# Side-chain swaps in a minibinder against ribosomal protein bL21

Our target is bL21, a protein of the large subunit of the bacterial ribosome.

Target sequence: MYAVVKTGGKQYRVSAGTKIKVEQLPVDVGAEVTLDQVLMIAEDGSVKLGTPLLSGAAVKAKVLSQGRGDKVNIFKMRRRKHYRKSQGHRQNFTELEITGIAG

We begin with this helical minibinder of 88 residues: GLEEARRLVLEIKREVERMRDGEDVPERIYKRLTRVLAPLVREHPERFAGVFLEMQGAILDAEEAGEPPFTREEFIELLDEILRAIGQ

Predicted complex (target, then binder):
Amino acid sequence: MYAVVKTGGKQYRVSAGTKIKVEQLPVDVGAEVTLDQVLMIAEDGSVKLGTPLLSGAAVKAKVLSQGRGDKVNIFKMRRRKHYRKSQGHRQNFTELEITGIAG
Amino acid sequence: GLEEARRLVLEIKREVERMRDGEDVPERIYKRLTRVLAPLVREHPERFAGVFLEMQGAILDAEEAGEPPFTREEFIELLDEILRAIGQ
Repeated sequence: MYAVVKTGGKQYRVSAGTKIKVEQLPVDVGAEVTLDQVLMIAEDGSVKLGTPLLSGAAVKAKVLSQGRGDKVNIFKMRRRKHYRKSQGHRQNFTELEITGIAG
Repeated sequence: GLEEARRLVLEIKREVERMRDGEDVPERIYKRLTRVLAPLVREHPERFAGVFLEMQGAILDAEEAGEPPFTREEFIELLDEILRAIGQ
């Protein structure tokens, strides 16, 4: 079972136990957060798709750390490069451990 | 199946090609394309999930930025990517 969630302008494919570093969230270390921009859930050969979001879906995560790090890759799609406004990239991140997927 | 999806995507492409330069792709076209893609993603996620998620991500970004998700030219490129995925 995995989900695709969007946060901080980026999409992440996650399962329970997955650790990701995302654009900074204003939440204390050790707290639980809910990522509610869920685009897709795949489980047991079944795929649920958002158009663009899955209503009622959520990904639960625990905040492992707050930090400032080196560059975080932001992939701009080749065709979007021509038409997207300039994006600033923040060095601040929140490290999350995914604890559950509902939806 | 795939043959019908190809036909429907080609119909969408022809309509978008007839639009004026600088005209925004209307929401009804995004809805039509989503209806065509969703069954394809359910049946062949390894082939179609990437392009589907890209489109949905752009729609969300557009809501935040107050801009259309794609220009006409970008949307045609998206359709061609979908047609390549169908024809593979």

The site on the target combines strands and loops. The strands supply nonpolar V4, L39, M40, V47 and L49, along with polar K6, Q11 and R13, while the loops add Q37, T51, P52 and L53. The binder faces them with helices 2 and 3.

All the structures and binding effects we discuss are inferred by computation, and none is measured. Each round makes one swap in the binder and compares it with the running best, initially the starting design.

Round 1. Does the F52I variant bind more tightly than the running best? Result: No, less tightly, by prediction. In helix 3, both phenylalanine and isoleucine rest against target L49. However, the binder shifts, forming new contacts elsewhere while its A49 leaves target M40. The flat ring may seat the helix better than a branched side chain does.

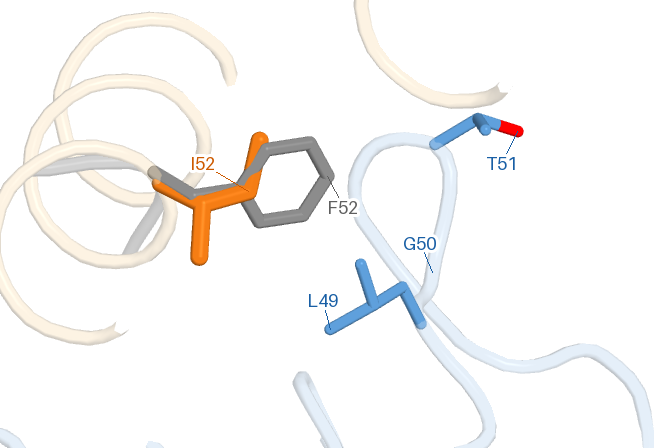
F52I is shown with the old side chain in gray, the new one in orange, and target L49, G50 and T51 in blue. Throughout, dashed lines are the polar contacts of just the one model drawn; a bond that most other predictions lack is treated as absent in the text.

Round 2. Is the effect of L53I on affinity positive, negative or null? Result: Strongly negative, as computed. Binder L53, in helix 3, nestles against target V4, L39 and M40, and its backbone hydrogen-bonds to target Q11. Isoleucine keeps only the contacts with target L39 and M40, and the binder moves. Since the two side chains are isomers, shape is the likely cause.

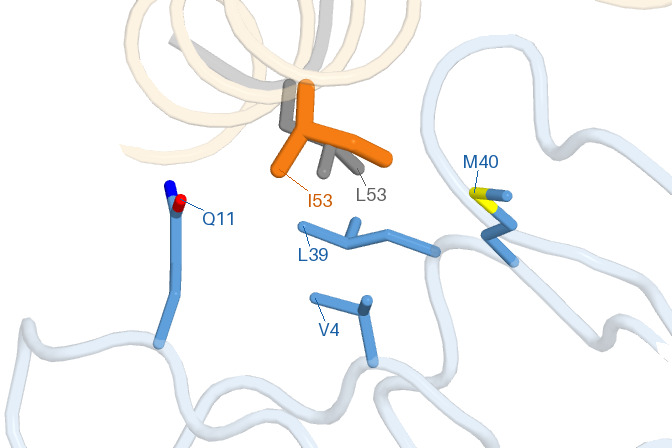
L53I is shown with target V4, Q11, L39 and M40.

Round 3. Is the A38W variant likely to gain or lose affinity? Result: Likely to lose a great deal. Binder A38, in helix 2, only grazes target L49. Tryptophan reaches target T51, but binder T34 loses its contact with that residue and the pose changes. The large ring seems to displace an existing fit.

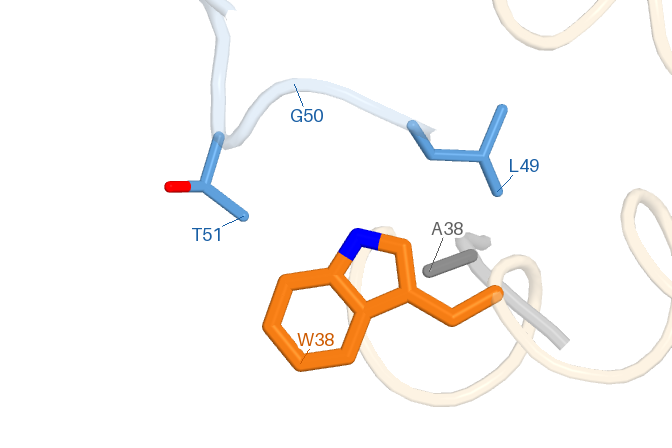
A38W appears beside target L49, G50 and T51.

Round 4. Should L60F be avoided in this design? Result: Yes, predicted binding drops sharply. Binder L60, in helix 3, lies against target K6, P52 and L53. With phenylalanine the binder cannot be placed reliably, so we have no new contacts to interpret.

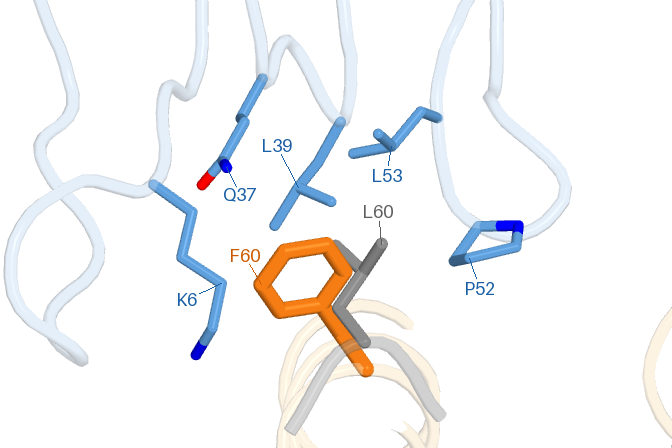
L60F is drawn with target K6, Q37, L39, P52 and L53.

Round 5. Does A38Y give a tighter binder than the running best? Result: No, it is expected to bind less tightly. Tyrosine makes fuller contact with target L49 than alanine does, yet binder T34 again parts from target T51. Both aromatic swaps cost that contact, which suggests that big rings fit poorly here.

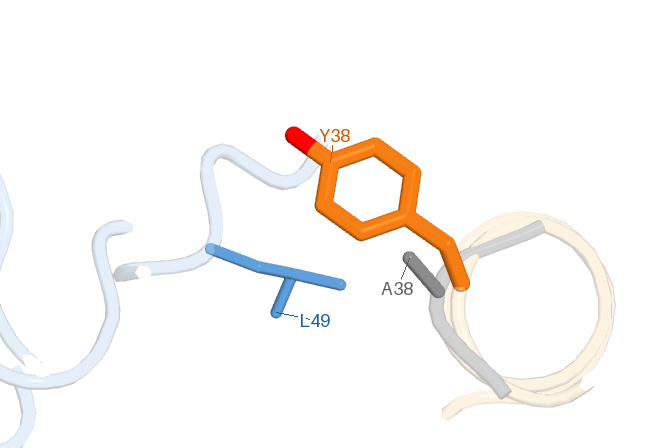
A38Y is shown next to target L49.

Round 6. Is the effect of L53W positive, negative or null? Result: Predicted to be strongly negative. Leucine fits against target V4, L39 and M40, whereas tryptophan yields no trustworthy arrangement of the complex. Taken with round 2, this suggests that the patch needs a particular shape as well as a nonpolar partner.

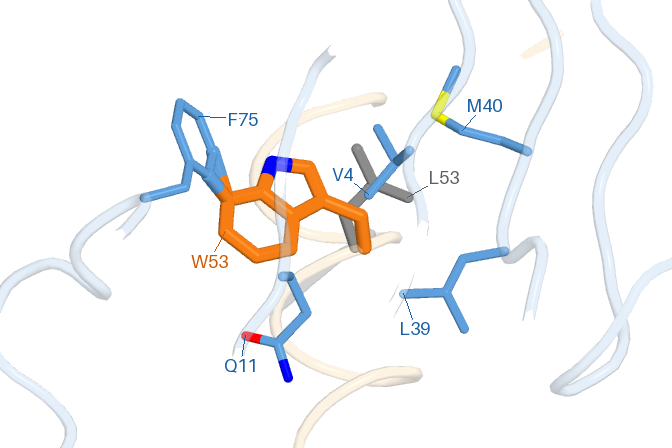
L53W appears with target V4, Q11, L39, M40 and F75.

Round 7. Would you expect L60W to gain or lose affinity? Result: A large loss is predicted. As with phenylalanine, no dependable placement emerges. In this design, a rigid ring may be hard to accommodate where leucine meets target K6, P52 and L53.

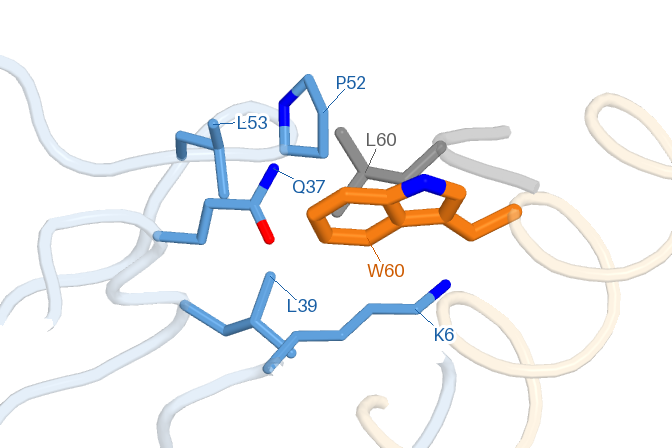
L60W is shown among target K6, Q37, L39, P52 and L53.

Round 8. Should A85K be avoided? Result: No, it boosts predicted binding, and the variant becomes the running best. Position 85 is in helix 4, where neither alanine nor lysine keeps in touch with the target. Elsewhere, binder E64 gains a hydrogen bond to target Q37, and binder L60 leaves target K6. The effect may be indirect, and the contacts do not establish its cause.

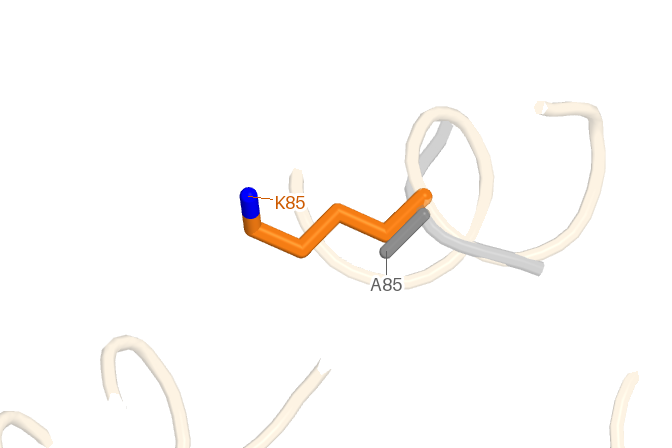
A85K is shown with no target residue near enough to draw.

Round 9. Does the P45L variant bind more tightly than the running best? Result: Yes, more tightly in the prediction, so we carry it forward with A85K. Binder P45, in helix 3, only brushes target V47, while leucine settles against both M40 and V47 of the target. Covering more nonpolar surface probably helps, and removing proline may also ease the helical backbone.

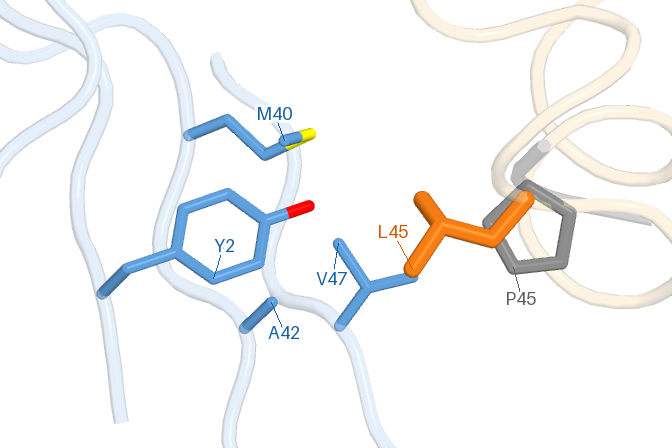
P45L is drawn with target Y2, M40, A42 and V47.

Round 10. Is the effect of V41G on affinity positive, negative or null? Result: Negative, by a wide computed margin. Binder V41, in helix 2, presses on target L49, which glycine scarcely reaches. The binder shifts, its R42 leaving target V47 and L49 and its E64 losing the bond to target Q37. New contacts elsewhere apparently cannot replace the support that valine gives.

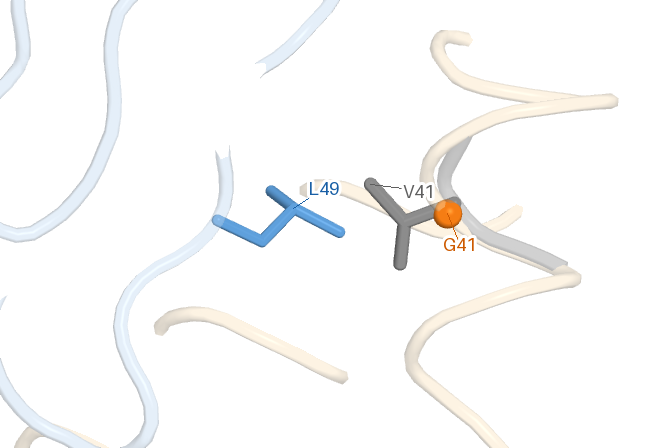
V41G is shown near target L49, with the old binder laid onto the new pose.

Round 11. Is E46A likely to gain or lose affinity? Result: Likely neither; predicted affinity holds, and the running best stays. Binder E46, in helix 3, forms a salt bridge with target R13, while alanine makes no lasting contact. The bridge may be worth little because water competes for both charges.

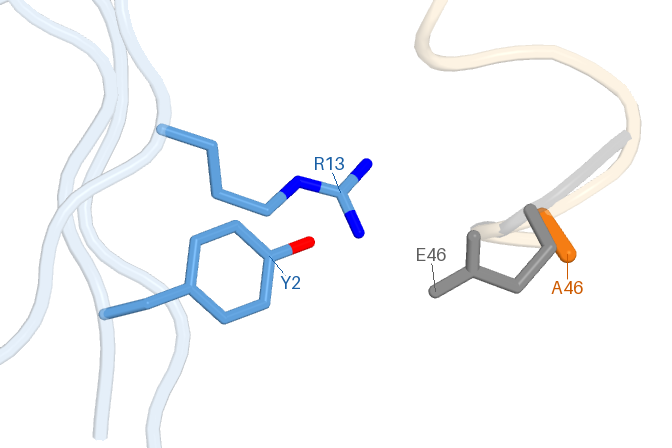
E46A appears with target Y2 and R13.

Round 12. Should we avoid Q56M? Result: Not necessarily; it is about neutral in the prediction, and is not carried forward. Binder Q56, in helix 3, leans on target P52. Methionine keeps that contact and adds target T51, but touching more of this loop brings no evident benefit.

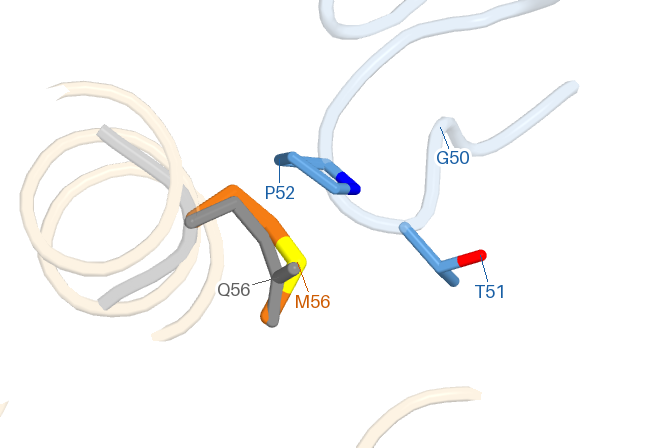
Q56M is shown with target G50, T51 and P52.

Round 13. With A85K and P45L in place, does F52I bind more tightly than the running best? Result: No, modelled binding is again weaker. Isoleucine still meets target L49, and binder Q56 gains hydrogen bonds to the backbone of target L39 and G50. But binder R42 loses target L49, and binder E64 loses target Q37. Both trials of this swap suggest that the ring supports a better overall fit.

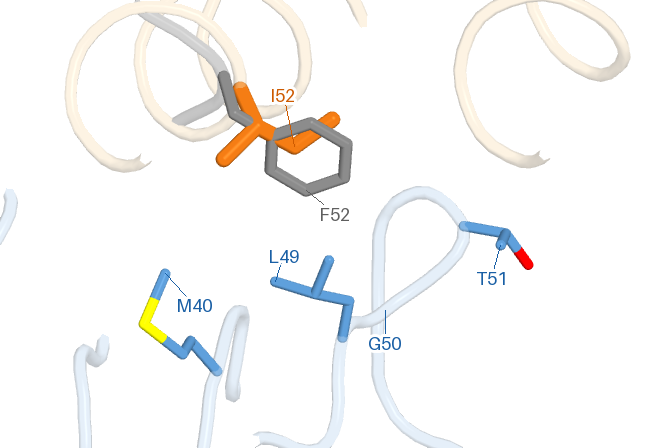
F52I is drawn beside target M40, L49, G50 and T51.

Round 14. On the present running best, is the effect of L60F positive, negative or null? Result: Roughly null, as computed, so leucine stays. Phenylalanine retains leucine's contacts with target Q37, P52 and L53 and adds target K6, while the bond from binder E64 to target Q37 disappears. Compare round 4: the ring is tolerated once A85K and P45L are present, though we cannot say which makes the difference.

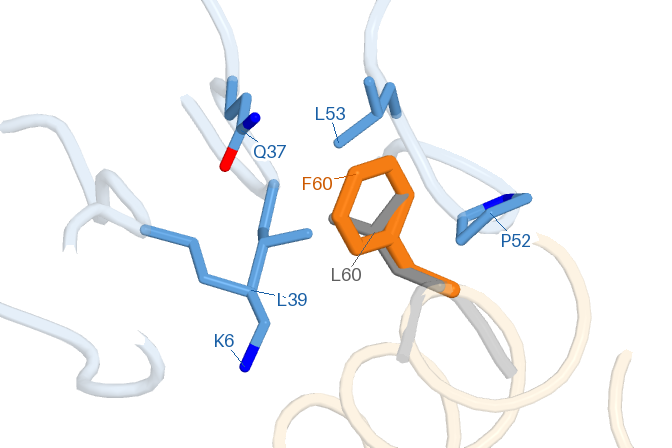
L60F appears among target K6, Q37, L39, P52 and L53.

Round 15. Is the G57Q variant likely to gain or lose affinity? Result: Likely to lose it. Binder G57, in helix 3, hydrogen-bonds through its backbone to target K6. Glutamine instead lies against target K6 and Q11, bonding to target Q11 and the backbone of target G9, and binder E64 gains a salt bridge with target K6. These added contacts do not explain the loss, though burying a polar side chain may cost more than it returns.

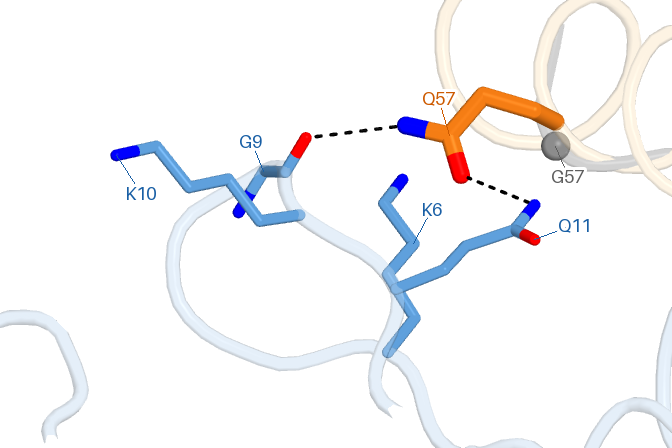
G57Q is shown with target K6, G9, K10 and Q11.

Round 16. Should A38L be avoided? Result: Not necessarily; predicted binding is about the same, and we keep alanine. Leucine goes beyond alanine's light touch to engage target L49 and T51, but binder R42 loses target L49. The changes may cancel, and unlike the aromatic swaps, this one leaves binder T34 on target T51.

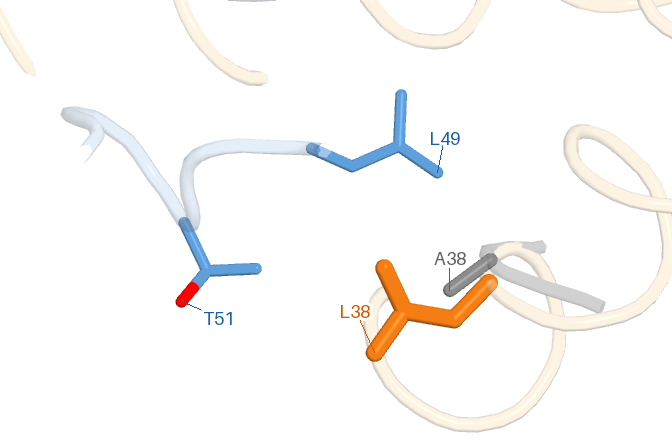
A38L is drawn next to target L49 and T51.

Round 17. Does L53I, made on the present running best, bind more tightly? Result: No, it is predicted to bind less tightly. Isoleucine again holds target L39 and M40 but gives up target V4 and the backbone bond to target Q11. Binder L60 regains target K6, apparently without making up the loss. Leucine's branch lies farther from the backbone, which probably suits this patch.

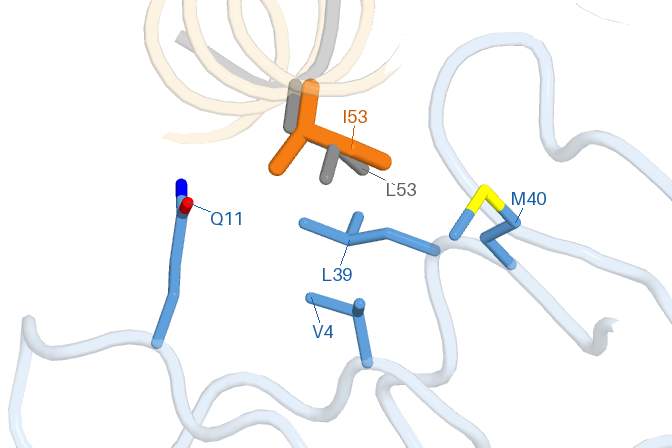
L53I appears beside target V4, Q11, L39 and M40.

The best design overall carries A85K and P45L, and its predicted binding is far better than that of the start.

Final sequence: GLEEARRLVLEIKREVERMRDGEDVPERIYKRLTRVLAPLVREHLERFAGVFLEMQGAILDAEEAGEPPFTREEFIELLDEILRKIGQ

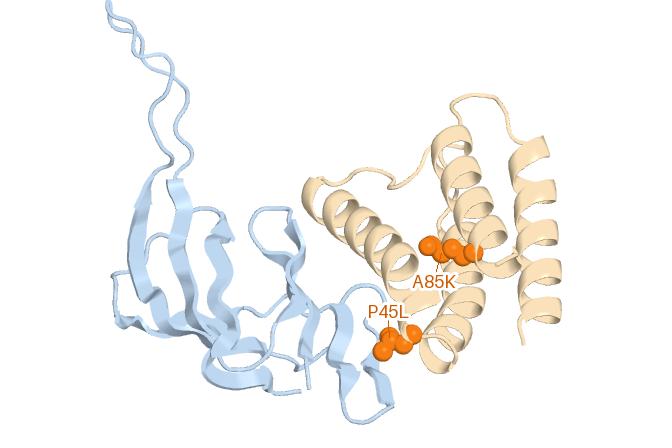
The whole final complex is shown with the target in pale blue, the binder in pale orange, and the side chains that differ from the start as orange spheres.

So what does this target want from a binder? The predictions favor well-fitted nonpolar side chains over its strands: leucine at binder position 53 for target V4, L39 and M40, leucine at 45 for target M40 and V47, and valine at 41 and phenylalanine at 52 for target L49. Leucine at binder position 60 is the dependable partner for target P52 and L53. Lysine is favored at binder position 85, although it has no steady contact with the target.

The predictions disfavor isoleucine at binder positions 52 and 53, tryptophan at 53, large aromatics at 38, glycine at 41, and glutamine in place of G57. Rings at binder position 60 are a risk that, for phenylalanine at least, depends on the rest of the design. There is more freedom at binder positions 46 and 56, where losing a salt bridge or adding a loop contact changes little. Across this site, the predictions favor side chains that preserve the surrounding fit over those that simply touch more of the target.